Mutants of an antibody Fv modelled against SdhE

The starting design was an antibody Fv that lay across a largely helical face of the FAD assembly factor SdhE from Candidatus Endolissoclinum faulkneri. All structures and binding effects described here were computed, and none was measured in a laboratory.

Target: MTKALEARKKQLRYRSTHTGSKDTELILGQFANKHLESLGESDLDKYEHLLNIEHNLLYRLITNKKIPDKELDTSVLQMLRMLTLNCIK

Starting design: VH: EVKLHQSGAELVNPGASVKISCKAPGYTYTGFRMEWVKQRPGHGLEWIGEINTYDGFTNYNEKFKDKATFTADTSSNTAYMQLSSLTSDDSAVYYCAKRPRFYWGQGTTVTVSS VL: DIELTQSPSSMYASLGERVTITCKASQDTSNYMNWFQQKPGKSPKTLIYHANDLMDGVPSRFSGSGSGQDYSLIISSLEFEDMGIYYCLQKVNGIFTFGGGTKLELK

Modelled complex:
């Protein structure tokens, strides 16, 4: 039971740091370190869905350079956008 | 509105196998989770399992682990479910549903003949 | 054991009536509770996801409430097109479980 949830979080942590883009990995890695362990399954669904997006498009979404469609406009995307803003470019 | 397209109805003999396809629209996704659901007349909905089409990772309901096998073709946004060793109990409508919001396919009726 | 009890199994209601359908989980679902409507001969349609988030295109008379183990689907004012069968769905520890369904018929 909890082994399935732990495995999911481990996989998502790995994916957060292995997207193929250094800029995206930096932001996602910071998010994973700060938040991933405390996310419930509904928020894990939202985060996983974002990770399934092509990495260039994902970067544009999390840096506010593209308006998300309704399926992607979630609390987790807002958390990622807030993390990006707080990192000061 | 997101619409999933499933393969057509199947009439098959006992002991045979059938493979149902489910195609999701979209070209911006590297993957998604697809759920598979069974509905028999007089029974409610039963969750069969899921596949993450990004990496092929599967999670089966224990009841169906020896009955169903999931595969996916990420390049065509298509998930597949193969049902093996069919019996009359497998006669049902089978649905796919795409997470996270559960967009449903139209259903595929499988009828296992005598 | 993971169980989901949906009640009632069937009901009659009049147009304009407030309708409440309940699902009780055997464990805390952390608001992972979805609600679907199914009309005869059709596939299910998602109404509510994650306990209280309304799907696009679903009339505002539908709402979801609850937390922990106890969840409800509410139709504030029943309309003719709301007849059908309603299902809840929970996810606990990676396992999805459907409720038994509620058949809603016009009185």
């Amino acid at each position: 039971m909890t082994k399935a949830l732990e495995a999911r979080k481990k996989q998502l942590r790995y994916r957060s740091t292995h997207t193929g883009s250094k800029d995206t990995e930096l932001i996602l890695g910071q998010f994973a370190n700060k938040h991933l362990e405390s996310l419930g399954e509904s928020d894990l669904d939202k985060y996983e869905h974002l990770l399934n997006i092509e990495h260039n498009l994902l970067y544009r979404l999390i840096t506010n350079k593209k308006i998300p469609d309704k399926e992607l406009d979630t609390s987790v995307l807002q958390m990622l956008r807030m993390l990006t803003l707080n990192c000061i470019k | 509105e997101v619409k999933l397209h499933q393969s057509g109805a199947e009439l098959v003999n006992p002991g045979a196998s059938v493979k149902i396809s489910c195609k999701a629209p979209g070209y911006t996704y590297t993957g998604f989770r697809m759920e598979w659901v069974k509905q028999r007349p007089g029974h409610g909905l039963e969750w069969i399992g899921e596949i993450n089409t990004y990496d092929g990772f599967t999670n089966y309901n224990e009841k169906f682990k020896d009955k169903a096998t999931f595969t996916a073709d990420t390049s065509s946004n298509t998930a597949y479910m193969q049902l093996s060793s069919l019996t009359s109990d497998d006669s049902a409508v089978y649905y796919c549903a795409k997470r996270p919001r559960f967009y449903w396919g139209q259903g595929t009726t499988v009828t296992v003949s005598s | 054991d993971i169980e989901l009890t949906q009640s009632p199994s069937s009901m009659y209601a009049s147009l304009g009536e407030r309708v409440t359908i309940t699902c009780k989980a055997s464990q805390d679902t952390s608001n992972y509770m979805n609600w679907f409507q199914q009309k005869p001969g059709k596939s299910p349609k998602t109404l509510i996801y994650h306990a209280n988030d309304l799907m696009d295109g679903v009339p505002s008379r539908f709402s979801g409430s609850g937390s922990g183990q106890d969840y409800s689907l509410i139709i504030s004012s029943l309309e003719f097109e709301d007849m059908g069968i309603y299902y809840c769905l929970q996810k606990v520890n990676g396992i999805f479980t459907f409720g038994g369904g509620t058949k809603l018929e016009l009185k």

Binder residues carry H: or L: for the heavy or light chain, and target residues have no prefix. Numbering is sequential along each chain, not by an antibody scheme. Initially, CDR-H1 rested on His49, Asn52 and Ile53, and CDR-H2 reached Gln11 and Arg15. Basic binder residues paired with Glu41, Asp45, Glu48 and Glu71, while L:Asp56 paired with Lys70. Each mutant was made from, and compared with, the best design so far, called the template.

With L:Tyr32 to Arg in CDR-L1, the predicted grip on the target loosened sharply. The tyrosine had packed against Glu41, Ser42 and Asp45 and hydrogen-bonded to Asp45, whereas the mutant could not be placed reliably. Although arginine might seem suited to an acidic patch, the ring's shape probably mattered more than added charge.

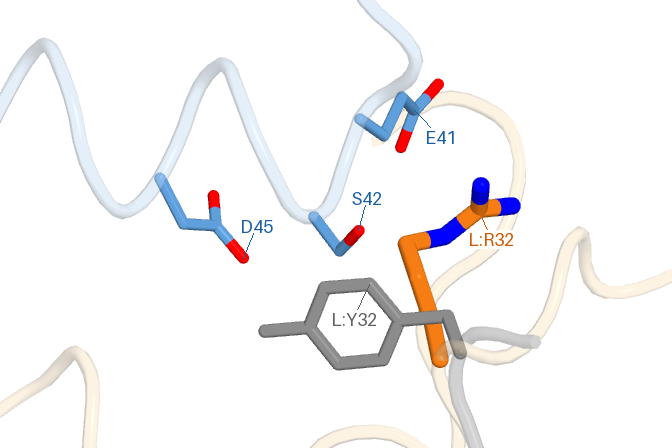
L:Tyr32 to Arg beside Glu41, Ser42 and Asp45, with the old side chain gray, the new one orange and target residues blue. These views use one predicted model apiece and draw its polar contacts as dashes; a bond that most other predictions lack is treated as absent in the text.

With H:Asn52 to Ser in CDR-H2, the modelled binder held the target about as firmly. The asparagine had only grazed Gln11, Arg15, Glu48 and Asn52, so there was apparently little to lose. Serine grazed just Glu48, and H:Phe57 settled against Gln11. The template was unchanged.

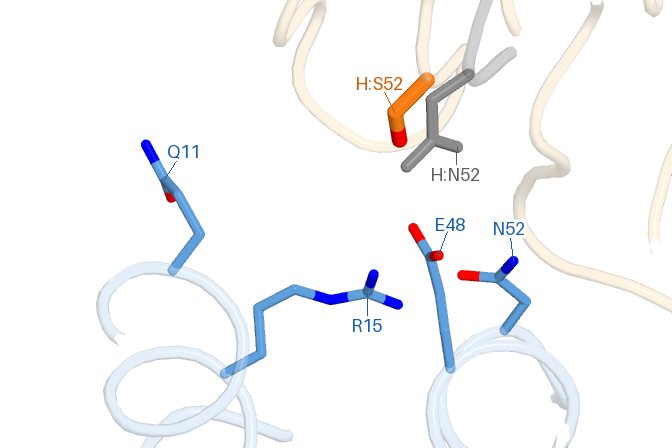
H:Asn52 to Ser near the target's Gln11, Arg15, Glu48 and Asn52.

Given H:Pro100 to Glu in CDR-H3, the mutant was expected to fall short of the template in binding. Proline had packed against His49 and Glu71, and no dependable pose emerged with glutamate. A carboxylate so near Glu71 and Asp45 was plausibly repelled.

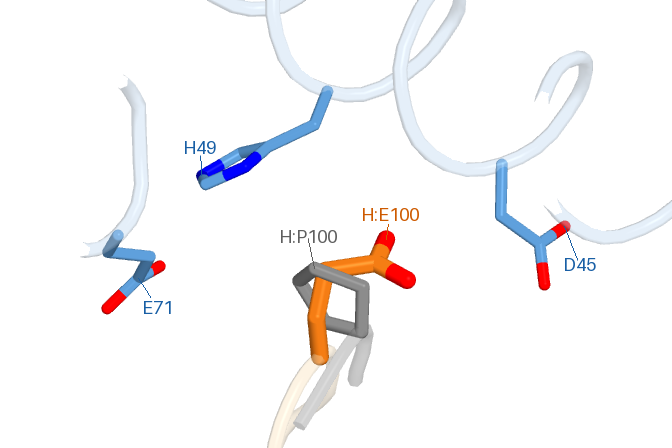
H:Pro100 to Glu near Asp45, His49 and Glu71.

H:Asn52 to Glu was predicted to leave binding essentially unchanged and was not retained. Glutamate hydrogen-bonded to the target's Asn52 but brought like charge close to Glu48. H:Phe57 gained packing on Ala7 and Gln11, while H:Lys98 lost its salt bridge to Glu71, so gains and losses may have cancelled.

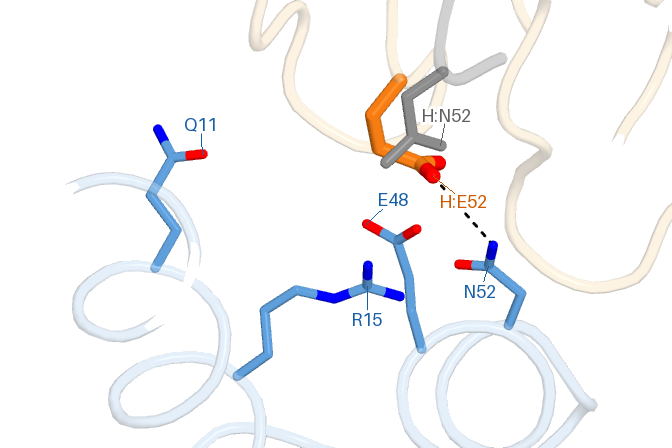
H:Asn52 to Glu near the target's Gln11, Arg15, Glu48 and Asn52.

For L:His50 to Asp in CDR-L2, computed affinity rose above the template's. Histidine had simply leaned on Ser42. Aspartate hydrogen-bonded to it and formed a salt bridge with Lys46, apparently making better use of these polar neighbors. H:Tyr29 also gained a backbone hydrogen bond with Glu54. This mutant became the template.

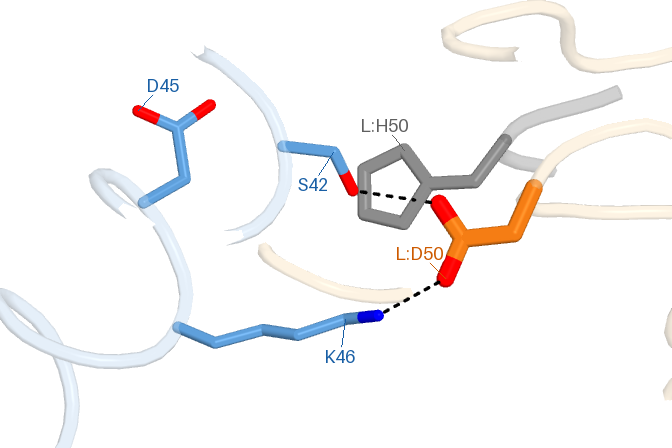
L:His50 to Asp beside Ser42, Asp45 and Lys46.

By the model's reckoning, combining H:Tyr54 to Gln, H:Phe57 to Asn and L:Asn93 to Ile gave a weaker binder. In CDR-H2, glutamine kept the tyrosine's packing on Arg15 but not on Asn52, and the light touch of H:Phe57 on Gln11 vanished. In CDR-L3, a backbone hydrogen bond to Glu41 gave way to marginal contact. CDR-H1 also shifted, and no single mutation could be blamed.

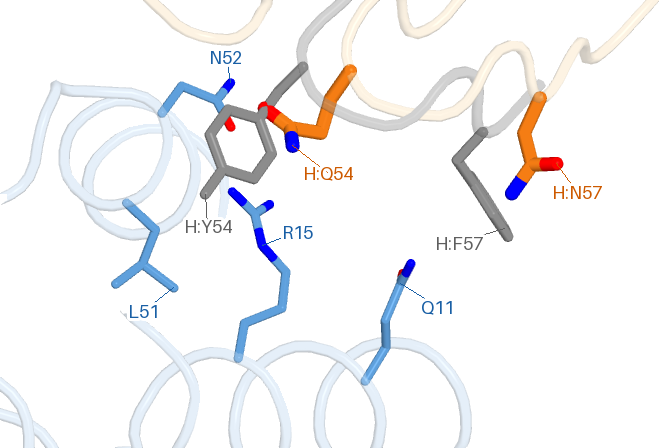
H:Tyr54 to Gln and H:Phe57 to Asn near Gln11, Arg15, Leu51 and Asn52.

With H:Tyr29 to Phe, H:Pro100 to Tyr and H:Arg101 to Pro together, the predicted grip loosened. H:Phe29 lacked the backbone bond to Glu54, and H:Tyr100 packed on Lys46 instead of His49 and Glu71. H:Pro101 lost the arginine's contacts with Lys70 and Glu71, and the H:Lys98 salt bridge disappeared. Withdrawal from Glu71 may have contributed, though the mutations' effects were not separated.

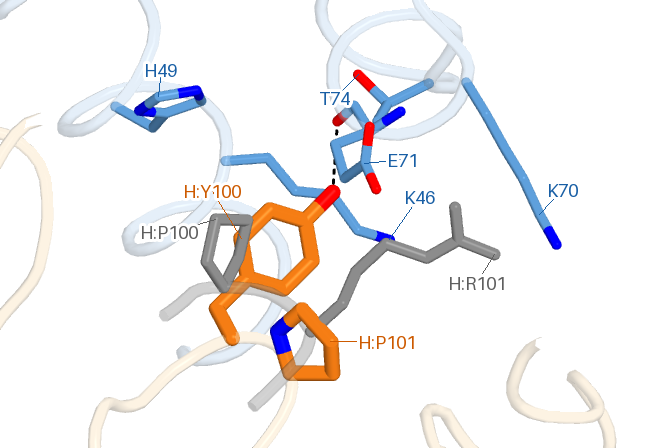
H:Pro100 to Tyr and H:Arg101 to Pro near Lys46, His49, Lys70, Glu71 and Thr74.

With H:Tyr54 to Gly, L:Asp56 to His and L:Lys91 to Leu, the modelled binder held the target far less firmly and had no reliable pose. The mutations removed the ring that lay on Arg15 and Asn52, the acid paired with Lys70 and the base paired with Asp45. Losing anchors at separate sites at once was probably too much.

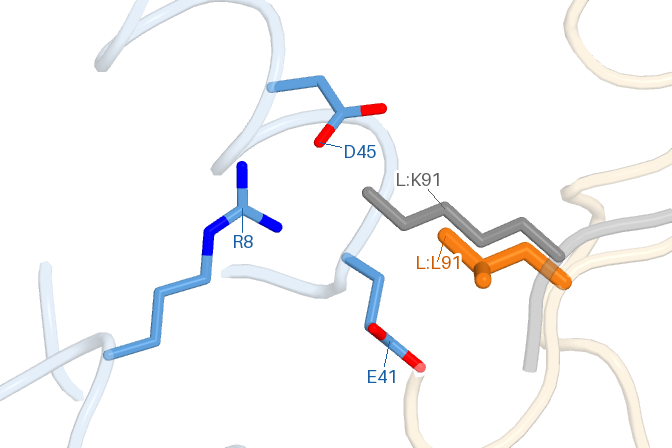
L:Lys91 to Leu near Arg8, Glu41 and Asp45.

Given L:Tyr32 to Ala, L:Tyr49 to Ser and L:Asp50 to Leu, the mutant was expected to bind less well than the template. Alanine merely brushed Ser42, giving up the ring's packing and its hydrogen bond to Asp45. Leucine only skimmed Lys46 and could not replace the aspartate's polar bonds. Framework position L:49 made no lasting target contact either way. The lost polar contacts were a likely cause, but none was isolated.

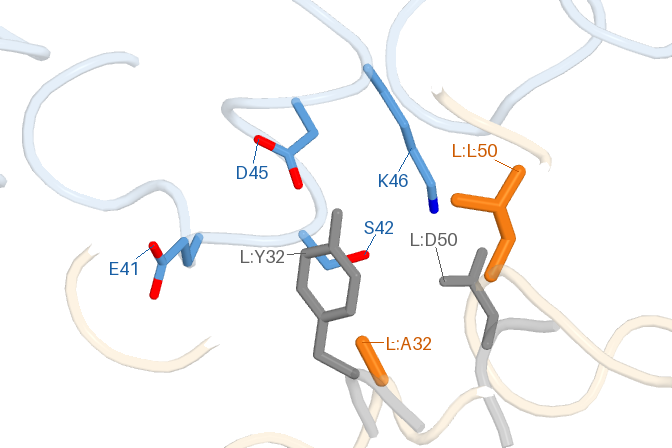
L:Tyr32 to Ala and L:Asp50 to Leu beside Glu41, Ser42, Asp45 and Lys46.

H:Tyr29 to Leu in CDR-H1 was predicted to leave a poorer binder. Leucine packed on His49 and Asn52 in place of the backbone bond to Glu54. Backbone pairing with Asn52 moved from H:Gly31 to H:Thr30, and H:Tyr54 lost its packing there. The loop seemed to have reseated less favorably despite its new contacts.

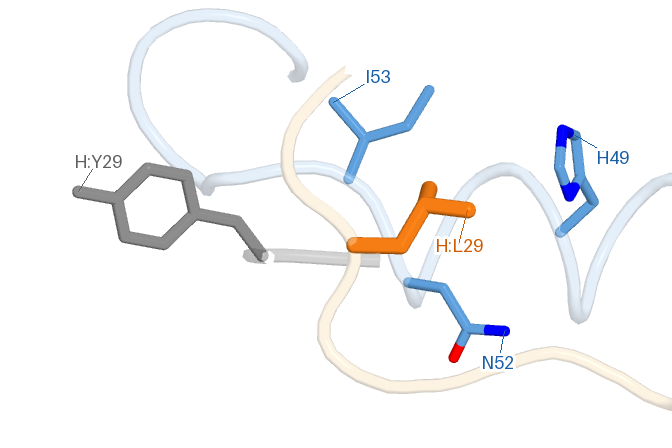
H:Tyr29 to Leu near His49, Asn52 and Ile53, with the old binder overlaid on the new pose.

For H:Tyr54 to Ser, computed affinity sank below the template's. Serine hydrogen-bonded to Asn52 and packed against it but no longer reached Arg15, and H:Tyr29 and H:Gly31 lost their backbone pairings. A large ring spanning Arg15 and Asn52 seemed to suit this site, consistent with the glutamine and glycine combinations.

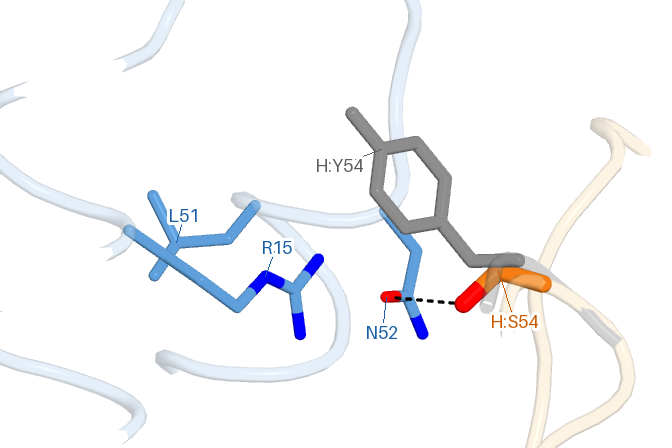
H:Tyr54 to Ser near Arg15, Leu51 and Asn52.

By the model's reckoning, H:Tyr29 to Phe alone also gave a weaker binder. The residue lost steady target contact and H:Gly31 lost its backbone pairing with Asn52, although H:Phe32 and H:Arg99 gained packing on His49. Tyrosine may have helped position the loop, but its bond to Glu54 had used the backbone, so the contacts did not explain why the hydroxyl mattered.

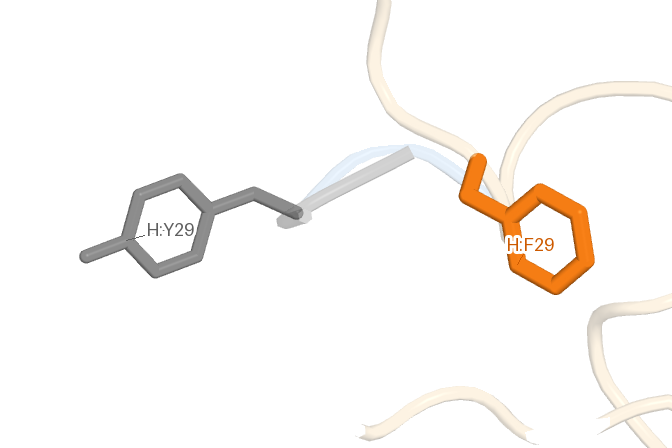
H:Tyr29 to Phe, with the old binder overlaid on the new pose and no target residue close enough to draw.

With L:Leu54 to Tyr in CDR-L2, the predicted grip tightened. Neither residue made steady contact with the target, and the only gain was H:Thr30 packing on Ile53. Any effect was presumably indirect, as the contacts offered no clear explanation. This mutant became the template.

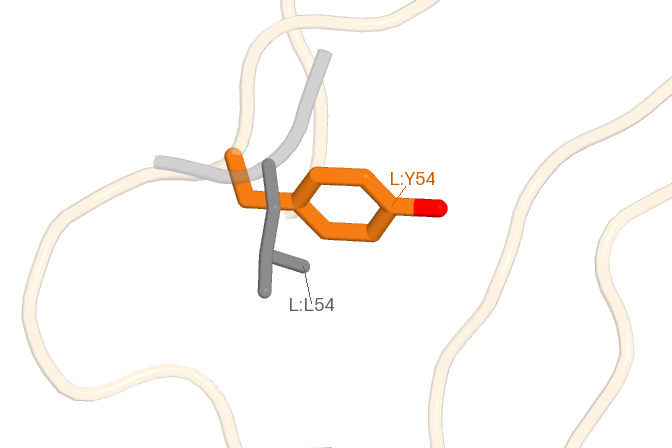
L:Leu54 to Tyr, with no target residue close enough to draw.

With H:Thr30 to Asn, H:Pro100 to Tyr and L:Asp50 back to His, the modelled binder held the target more firmly. H:Asn30 traded packing on Ile53 for packing on Asn52 and hydrogen bonds to the Leu51 and Asn52 backbone, while H:Tyr29 took up Ile53. H:Tyr100 spread across Asp45, Lys46, His49 and Glu71 and hydrogen-bonded to the Glu71 backbone. L:His50 gave up the Lys46 salt bridge but hydrogen-bonded to Asp45.

No single mutation could be credited, and all were carried into the new template. H:Tyr100 had made narrower contact in the earlier combination that lacked H:Arg101, suggesting that its fit depended on its neighbors.

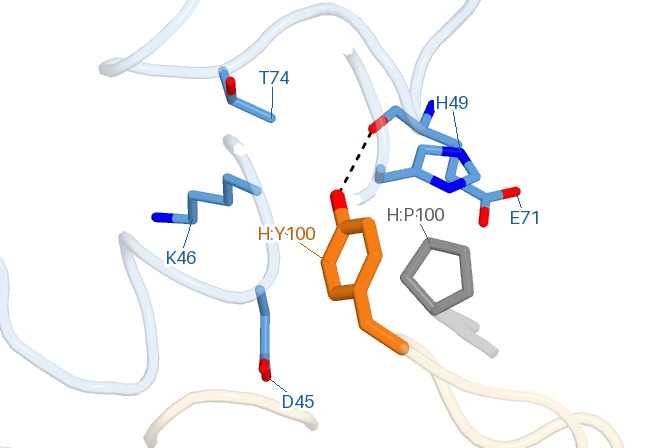
H:Pro100 to Tyr among Asp45, Lys46, His49, Glu71 and Thr74.

For L:Ile95 to Val in CDR-L3, computed affinity stayed roughly level. Neither side chain engaged the target steadily, so removing a methyl group probably mattered little. The template was kept.

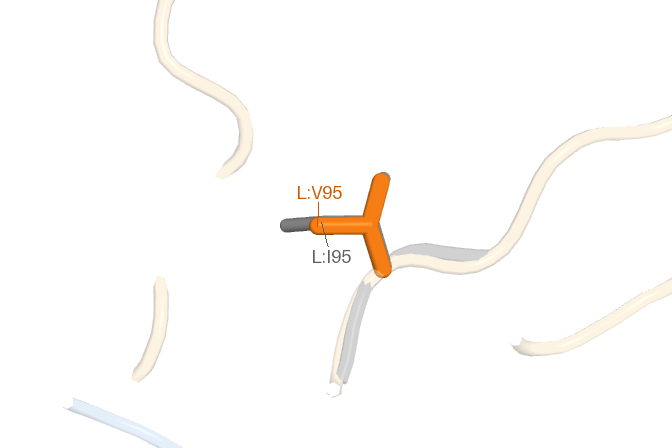
L:Ile95 to Val, with no target residue close enough to draw.

The best design overall carried H:Thr30 to Asn, H:Pro100 to Tyr and L:Leu54 to Tyr, with L:His50 restored. It was predicted to bind far better than the starting design, through a confidently modelled interface.

Final design: VH: EVKLHQSGAELVNPGASVKISCKAPGYTYNGFRMEWVKQRPGHGLEWIGEINTYDGFTNYNEKFKDKATFTADTSSNTAYMQLSSLTSDDSAVYYCAKRYRFYWGQGTTVTVSS VL: DIELTQSPSSMYASLGERVTITCKASQDTSNYMNWFQQKPGKSPKTLIYHANDYMDGVPSRFSGSGSGQDYSLIISSLEFEDMGIYYCLQKVNGIFTFGGGTKLELK

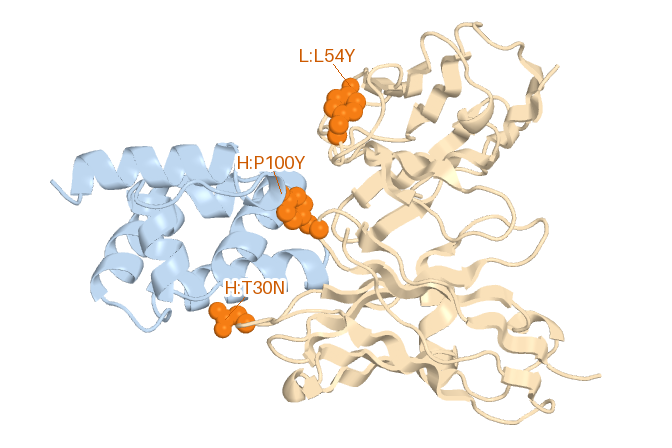
The final complex, with the target pale blue, the binder pale orange and side chains that differ from the start as orange spheres.

The predictions favored tyrosines at L:32 over Glu41, Ser42 and Asp45, at H:54 against Arg15, and at H:29 beside Ile53 and Glu54. In combination, they favored a tyrosine at H:100 spanning Asp45 to Glu71 and an asparagine at H:30 bonding to the Leu51 and Asn52 backbone. L:Tyr54 was preferred for unclear reasons.

The favored interface also matched the target's charges, with H:Arg33, H:Arg99, H:Arg101 and L:Lys91 facing Glu48, Asp45, Glu71 and Glu41, respectively, and L:Asp56 facing Lys70. L:50 suited a hydrogen-bonding side chain, aspartate or histidine depending on context, while H:52 and L:95 tolerated the changes tried. The predictions argued against arginine at L:32, glutamate at H:100, leucine or phenylalanine at H:29, a small residue at H:54, and removing several anchoring contacts at once.